The target is an Fe-S hydro-lyase tartrate dehydratase beta-type catalytic domain-containing protein from Bacillota.

Target sequence: MALYHINTKDIKAAAQTLNAGDTVYLSGIVYTSRDAAHKRIFELINKGAALPYDINGAVQYFAGPTPTPKGLAIGSCGPTTSSRMDVFSPKLLDMGLGAMIGKGPRSDEVCKAIVRNGSVYFCAVGGAGALASKCIKSCEVIAFSELGCESVKKLEFCEFPLTVAIDCHGGNLFK

Starting minibinder sequence: WSPAAVRREYRRLRRDADPWERIQLLHLFQVFLHGEDRARREEIARAFSGMESPYVRELARYLEEVLQ

Computed backbone of the complex, before any changes:
């Protein structure tokens, strides 16, 4: 098991070298998205409308809905149960999504999409919420502000600690 | 403390943990071992000591104790 320092701008190349069980300190741009935001993104996809960000090469964080406390870029919210996004993720991966950050296992369909697209699924941990929130340098709502805590936020990570849970080589820590 | 002792405690606790808990334990264990200094290791162990999993809490508390 290895430790890497990776920037999200390099995520597609880096994913080729990552194996399940590796530790990653991630820096760069990450977008929050969970249930309601995913539905809105898919409404835009189905209409052929402009998306709030380029899916190709993006990193999604399935963050829980916690308001940002004063003095922090994002609250102590950890990841939400990521299997709820399983119906959405294969299409987004096929559109070039670079990585996902969440918690819990993913469906076989998502795992296959990770492999065929050379992507990666990281787990963030709830207990590291206060530590992890210090690793988020900025937070900007960029879409679906009416969703409040579930709005799409553009985050800037700085050495955010993650575990590779599912790699693009068939490795999977849940199996 | 020694890396071998920490690894033995991690292995002991993961044995009965469910798959989700095992990833939490792995993360805590790996980040602790790769920590650059005592202050980082203490910060990591403290961050995990409040988690809902009894196995993760027990590993985190063990790690805090070995730093004393």
């Amino acid at each position: 098991m290895a430790l890497y320092h990776i920037n999200t701008k390099d995520i597609k190349a880096a994913a080729q070298t990552l194996n399940a069980g590796d530790t990653v300190y991630l820096s760069g741009i990450v977008y929050t998205s969970r249930d309601a935001a995913h539905k809105r993104i898919f409404e835009l996809i189905n209409k052929g409308a402009a998306l709030p960000y380029d899916i190709n090469g993006a990193v999604q964080y399935f963050a829980g809905p916690t308001p940002t406390p004063k003095g922090l870029a994002i609250g102590s919210c950890g990841p939400t149960t990521s299997s709820r996004m399983d119906v959405f993720s294969p299409k987004l991966l096929d559109m070039g999504l670079g990585a996902m950050i969440g918690k819990g296992p993913r469906s076989d369909e998502v795992c296959k999409a990770i492999v065929r697209n050379g992507s990666v699924y990281f787990c963030a941990v709830g207990g590291a919420g206060a530590l992890a929130s210090k690793c988020i340098k900025s937070c900007e709502v960029i879409a679906f502000s009416e969703l409040g805590c579930e709005s799409v936020k553009k985050l800037e990570f700085c050495e955010f600690p993650l575990t590779v849970a599912i790699d693009c080589h068939g490795g999977n820590l849940f199996k | 403390w020694s890396p071998a002792a920490v690894r033995r405690e991690y292995r002991r606790l993961r044995r009965d943990a469910d798959p989700w808990e095992r990833i939490q334990l792995l993360h805590l264990f790996q980040v602790f071992l790769h920590g650059e200094d005592r202050a980082r290791r203490e910060e990591i162990a403290r961050a995990f000591s409040g988690m809902e999993s009894p196995y993760v809490r027990e590993l985190a508390r063990y790690l805090e104790e070995v730093l004393q």

Every structure and outcome described here is a computer prediction, and no binding has been measured.

## Step 1: I23Y/Q30Y

Two residues on the binder's second helix become tyrosine. I23 sits against the target's C123, L173 and F174, while Q30 rests on target M1. The pair is predicted to diminish binding sharply, so the starting design remains the parent, the best design so far. The variant has no reliable placement on the target. Tyrosine may be too bulky at either site, but this step cannot separate the two.

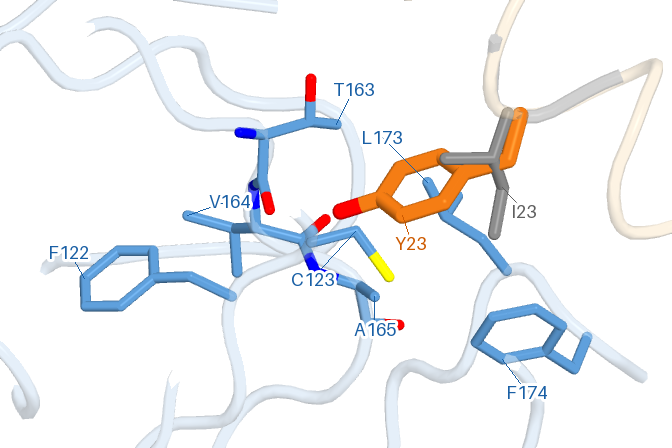
I23Y laid onto the parent's pose, with the old side chain in gray, the new one in orange and target residues, including C123, L173 and F174, in blue. The close-ups each come from a single predicted structure, whose polar contacts are dashed; some don't hold up in repeat predictions, and the text doesn't count them.

## Step 2: P19M/I23S

Here I23 trades its hydrophobic side chain for a small polar one, and P19, which only grazes target F174, becomes methionine. Predicted binding falls steeply, and no clear bound arrangement emerges. Serine probably leaves the target's C123, L173 and F174 poorly covered, though the methionine may also contribute.

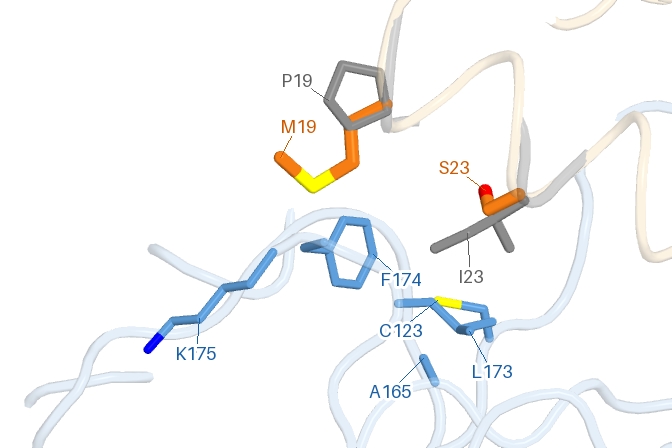
I23S and P19M laid onto the parent's pose, near target C123, L173 and F174.

## Step 3: P19V/H27I/V31N/A47N

Binder H27 lies against the target's V125, P161 and L162 and hydrogen bonds to its T163. A47 touches target L131, while P19 brushes target F174 and V31 brushes target T23 and Y25. Replacing all four is predicted to diminish binding greatly, leaving the binder's position uncertain. Isoleucine cannot make the histidine's hydrogen bond, and the asparagines bring polar groups to largely nonpolar surfaces. Either could be costly.

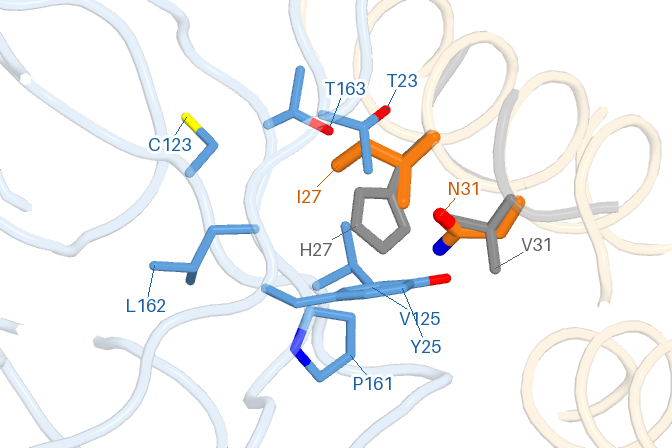
H27I and V31N laid onto the parent's pose, beside target Y25, V125, P161 and T163.

## Step 4: I23E/E43G

Glutamate replaces I23 at the target's C123, L173 and F174. On the binder's third helix, glycine replaces E43, which touches target L131 and forms a salt bridge with target K134. The result is a large predicted loss of binding, with no dependable complex. Plausible causes include a charge facing a hydrophobic patch, the missing salt bridge and a helix loosened by glycine.

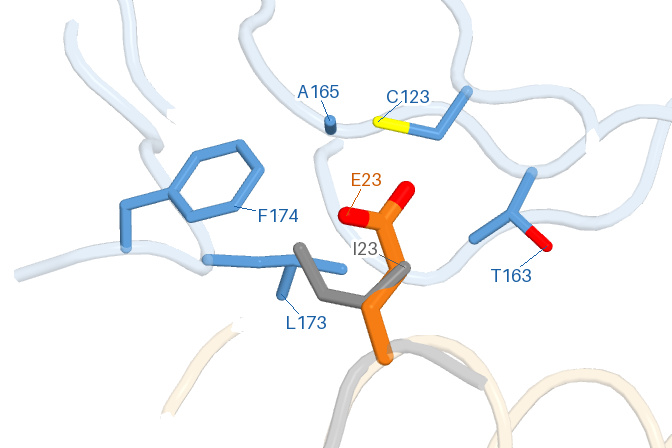
I23E laid onto the parent's pose, among target C123, T163, L173 and F174.

## Step 5: Q30R

This substitution changes only Q30, the binder glutamine that leans on target M1. Arginine is predicted to diminish binding. The docking is too uncertain to assign new contacts, but a longer, positively charged side chain may be hard to accommodate beside the target's N-terminus.

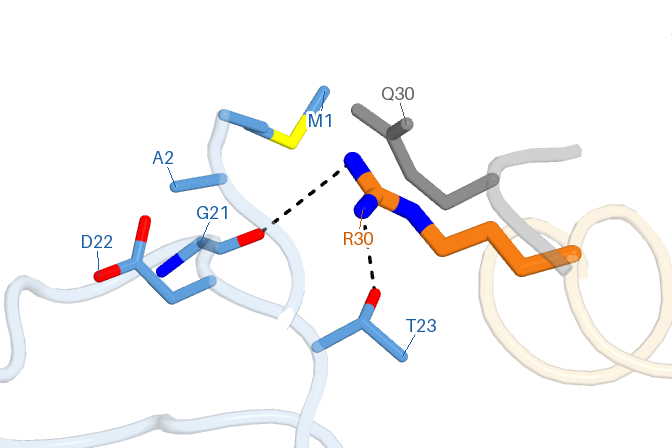
Q30R with target M1, G21, D22 and T23.

## Step 6: H27N/V31A/H34N/F48M

Asparagine replaces both H27, the partner of target T163, and H34, which touches target L3. V31, in light contact with target T23 and Y25, shrinks to alanine, and F48, which meets target V125, becomes methionine. Together they diminish predicted binding, and the binder finds no convincing position. Removing three rings and trimming a valine probably leaves less surface to fit against the target.

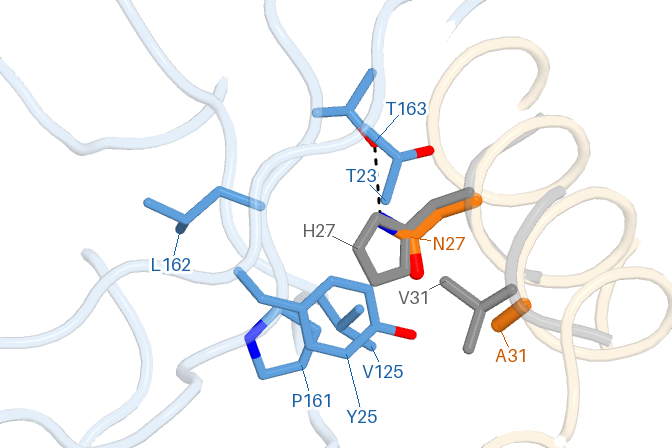
H27N and V31A near target Y25, V125, P161 and T163.

## Step 7: Q30Y

The tyrosine at position 30 from step 1 now comes alone, replacing the glutamine beside target M1. Binding is predicted to diminish, and the complex is again poorly defined. As with arginine, a large side chain seems unwelcome here. The loss is smaller than in step 1, which suggests that I23Y does additional harm in that pair.

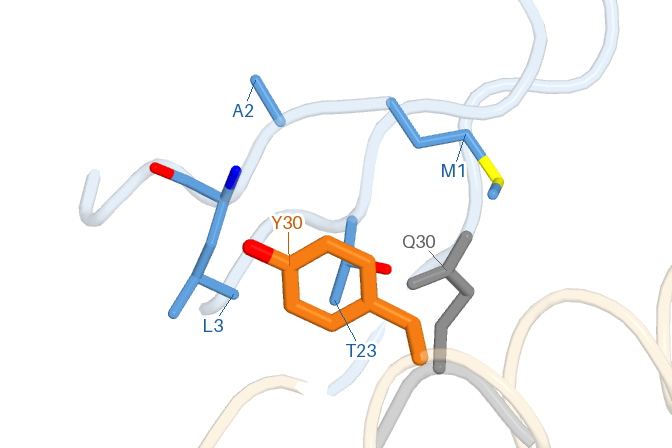
Q30Y beside target M1, A2, L3 and T23.

## Step 8: H34N/M51L

In the parent, H34 contacts target L3, and M51 reaches from a loop to target G127. Changing them to asparagine and leucine is predicted to diminish binding. No trustworthy contacts can be read from the variant. Both new side chains have less reach and may fall short of their partners, although neither is tested alone.

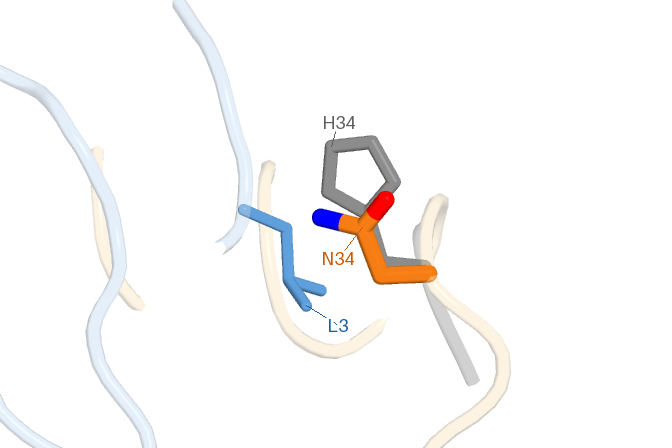
H34N next to target L3.

## Step 9: F29Y/Q30N/L33R/E36P

Of these four binder residues, only Q30 has a steady partner, target M1. F29 and L33 lie on the second helix, and E36 is in the loop after it. The combination is predicted to boost binding, and it becomes the new parent.

N30 hydrogen bonds to target T23 and to the backbone of target G21. R33 grazes target M1, whose backbone gains a hydrogen bond with the unchanged binder H34, while Y29 and P36 make no lasting contact. Asparagine keeps glutamine's amide on a shorter stem, which may position it better, but the credit belongs to the four substitutions as a group.

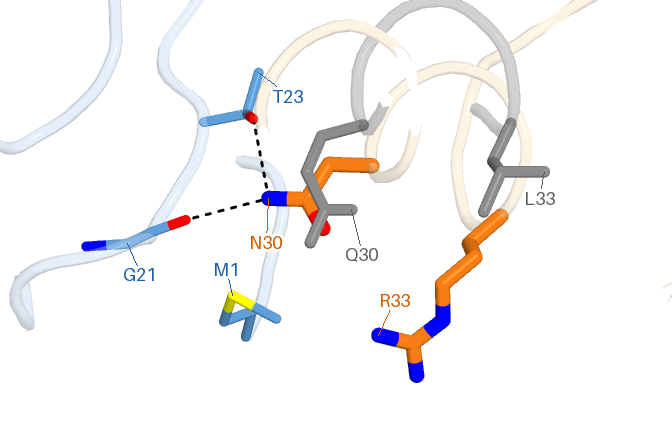
Q30N and L33R with target M1, G21 and T23.

## Step 10: I23A/R33V/H34E/F48H

In the new parent, I23 nestles among target C123, T163, L173 and F174. R33 skims target M1, H34 engages target M1 and L3, and F48 touches target V125. These substitutions are predicted to diminish binding severely, and the binder's placement becomes unclear. Alanine and histidine probably offer less hydrophobic contact than the residues they replace, and glutamate is an unlikely stand-in for the ring of H34.

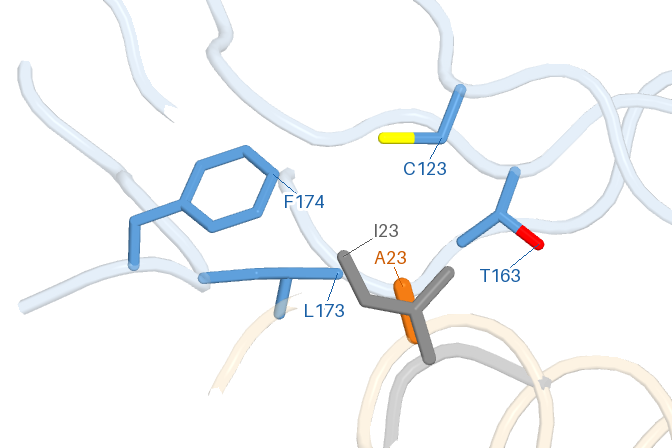
I23A among target C123, T163, L173 and F174.

## Step 11: E65R

This step reverses a charge on the binder's fourth helix, where E65 has no regular contact with the target. The substitution boosts predicted binding and is carried forward. R65 has no steady partner either, yet binder H27 now touches target T23 and Y25 and hydrogen bonds to the latter. The effect may be indirect, since contacts at position 65 do not explain it.

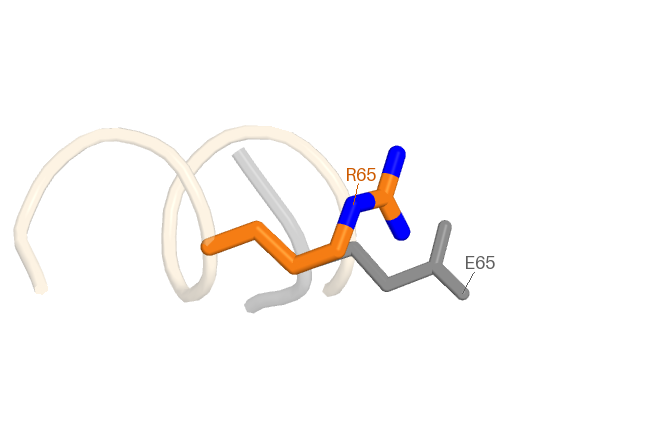
E65R, with no target residue near enough to be drawn.

## Step 12: Q24W/H27F/G35V/E43F

Binder Q24 touches target V125 and hydrogen bonds to the backbone of target G126. H27 hydrogen bonds to the target's Y25, T163 and L162 backbone, G35 skims target L3, and E43 lies on target L131. Making all four hydrophobic brings a steep drop in predicted binding, with no reliable complex. Phenylalanine keeps a ring at position 27 but loses its hydrogen bonding nitrogens, and the added bulk elsewhere may crowd the interface.

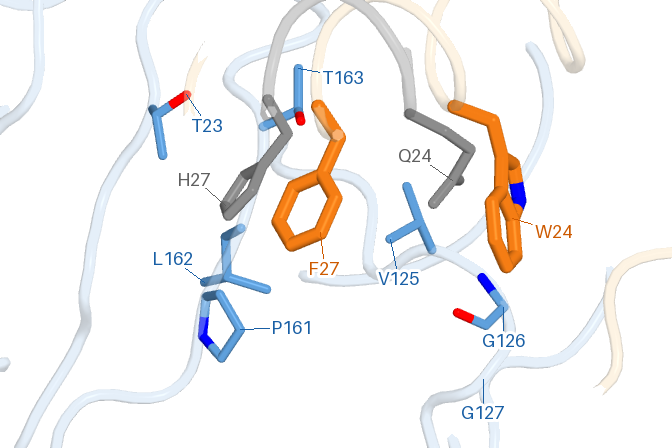
H27F and Q24W near target V125, G126, L162 and T163.

## Step 13: R22W/I23F/A47L/M51L

R22 lightly touches target L173, at the edge of the patch that binder I23 covers. A47 meets target L131, and M51 lies over target G126 and G127. The set is predicted to diminish binding strongly, and how the variant would dock is unresolved. All the new residues are hydrophobic, so shape may be the problem, with too little room for phenylalanine at 23 or leucine at 47.

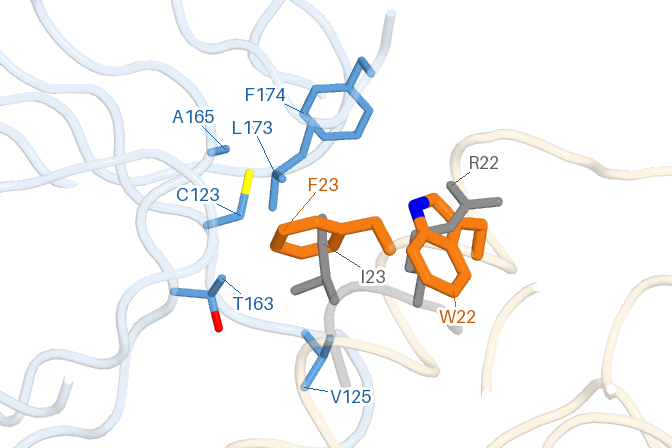
I23F and R22W beside target C123, T163, L173 and F174.

## Step 14: N30L/H34W/A47F/M51S

N30 hydrogen bonds to target G21 and T23, while H34 bonds to the backbone of target M1 and touches target A2 and L3. A47 contacts target L131, and M51 contacts target G126 and G127. Predicted binding is greatly diminished, and no credible bound structure remains. Leucine cannot supply the amide's hydrogen bonds, and the two large aromatics and the shortened residue 51 may add to the cost.

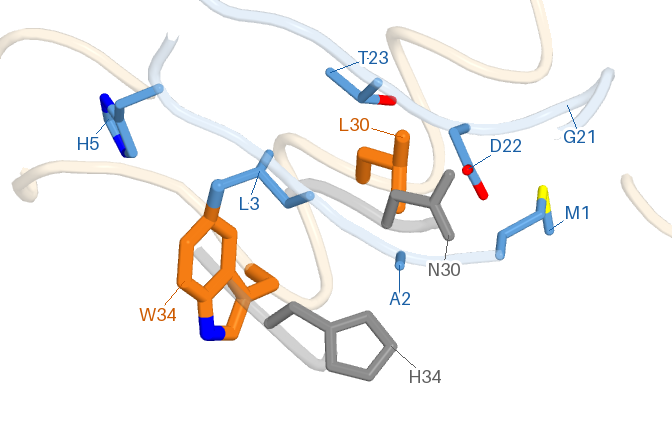
N30L and H34W with target M1, L3, G21 and T23.

## Step 15: N30G/M51S

Two binder side chains are cut back: N30, the partner of target G21 and T23, and M51, which covers target G126 and G127. This is predicted to diminish binding by a wide margin.

G30 only brushes target L3 and T23, and S51 has no consistent contact. Binder W20 gains target V125, but I23 loses target C123, H27 loses target T23, and Q24 gives up its hydrogen bond to target G126. Removing the two side chains seems to unsettle the interface between them.

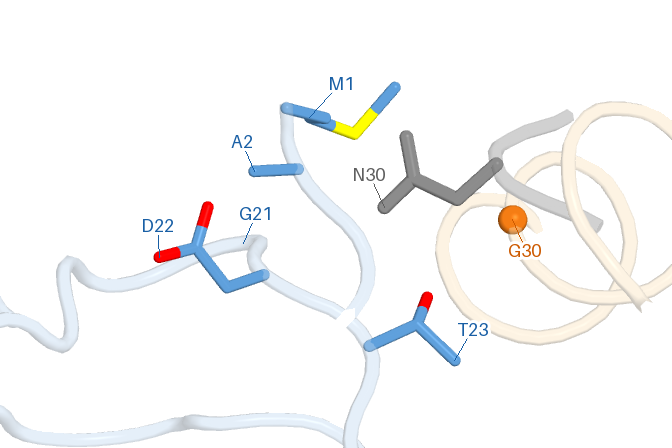
N30G near target M1, G21, D22 and T23.

## Step 16: R11L

R11 sits on the binder's first helix and has no steady partner on the target. With leucine there, binding is predicted to diminish. L11 makes no lasting contact either. Binder R33 gains a hydrogen bond to the backbone of target M1, while H27 loses its contacts with target T23 and Y25. Those losses may matter, but how position 11 would cause them is unclear.

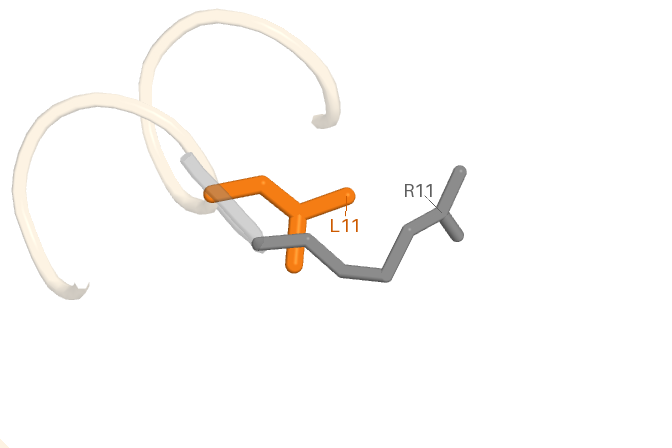
R11L, with no target residue close enough to appear.

## Step 17: R11L/V31L

R11L returns, now paired with a change to V31, which in the parent rests on target Y25. The pair is predicted to boost binding greatly, and both substitutions pass into the parent.

L31 keeps target Y25 and also reaches target P161, while L11 still has no steady partner. R33 gains its bond to the backbone of target M1, as in step 16. Some contacts go: binder P19 with target F174, I23 with target T163, and the hydrogen bond from Q24 to target G126. Because R11L alone is unfavorable, the gain points to V31L, at least in this background. Leucine's extra carbon probably fills a hydrophobic space that valine cannot span.

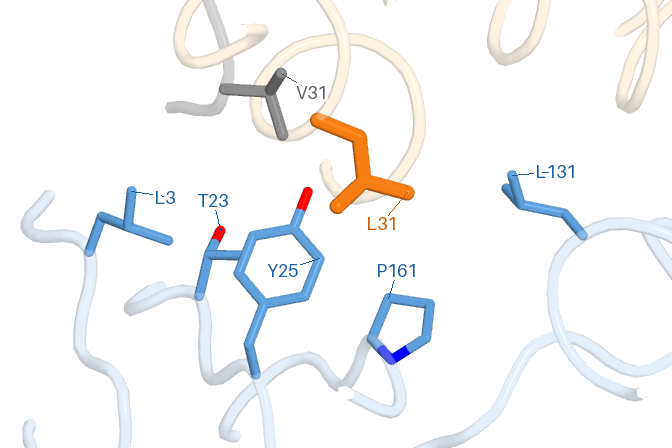
V31L with target T23, Y25, L131 and P161.

## Step 18: I23Y/H34V/R40W/M51F

I23 contacts target C123, L173 and F174, and H34 contacts target L3. R40, on the third helix, grazes target Y25 and L131, while M51 lies on target V125 and G127. The four substitutions sharply diminish predicted binding, so the parent stays. The variant cannot be placed with confidence. Three new aromatic side chains may overfill the interface, in keeping with the apparent cost of I23Y in step 1.

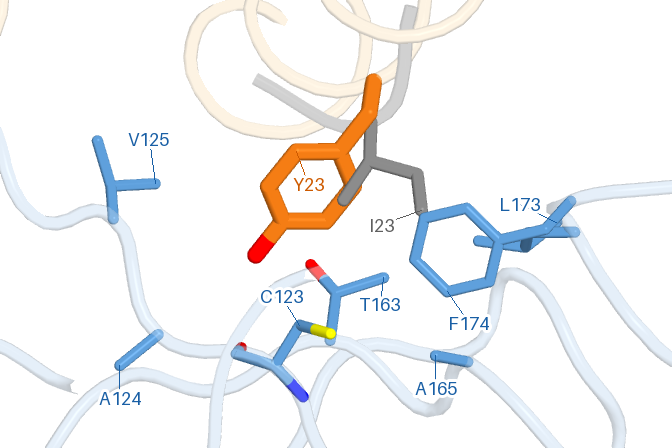
I23Y among target C123, V125, L173 and F174.

## The final design

The best design comes from step 17. It carries R11L/F29Y/Q30N/V31L/L33R/E36P/E65R, has a confidently modelled interface and is predicted to bind far better than the start.

Final sequence: WSPAAVRREYLRLRRDADPWERIQLLHLYNLFRHGPDRARREEIARAFSGMESPYVRELARYLERVLQ

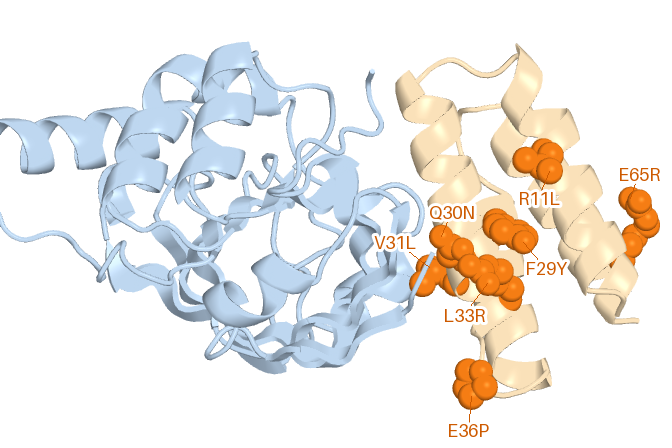
The whole final complex, with the target in pale blue, the binder in pale orange and side chains that differ from the start as orange spheres.

## What this target wants

The predictions favor a binder whose second helix lays closely fitted hydrophobic side chains across the target's strands and nearby loops. W20 covers target K103, C123 and F174, I23 covers target C123, L173 and F174, and L26 meets target M1 and G21. Leucine at 31, spanning target Y25 and P161, is the best supported improvement at the interface. Isoleucine is worth keeping at 23: every variant with a smaller, charged or aromatic residue there fares far worse, though each also carries other substitutions.

Between these contacts, the favored design uses polar side chains that can pack as well as hydrogen bond. H27 bonds to target T163, a compact N30 bonds to the backbone of target G21, and R33 reaches the backbone of target M1. Q24 rests on target V125 and H34 on target L3. From the third helix and the loop after it, A47, F48 and M51 cover the target's V125, G127, A128 and L131, while the acidic E43 pairs with target K134.

The predictions argue against arginine or tyrosine at position 30, against stripping the side chains from 30 and 51 together, and against combinations that replace H27 or add several bulky residues to the binding face. Positions off that face also deserve attention, since single substitutions at 11 and 65 shift predicted binding without any steady contact with the target.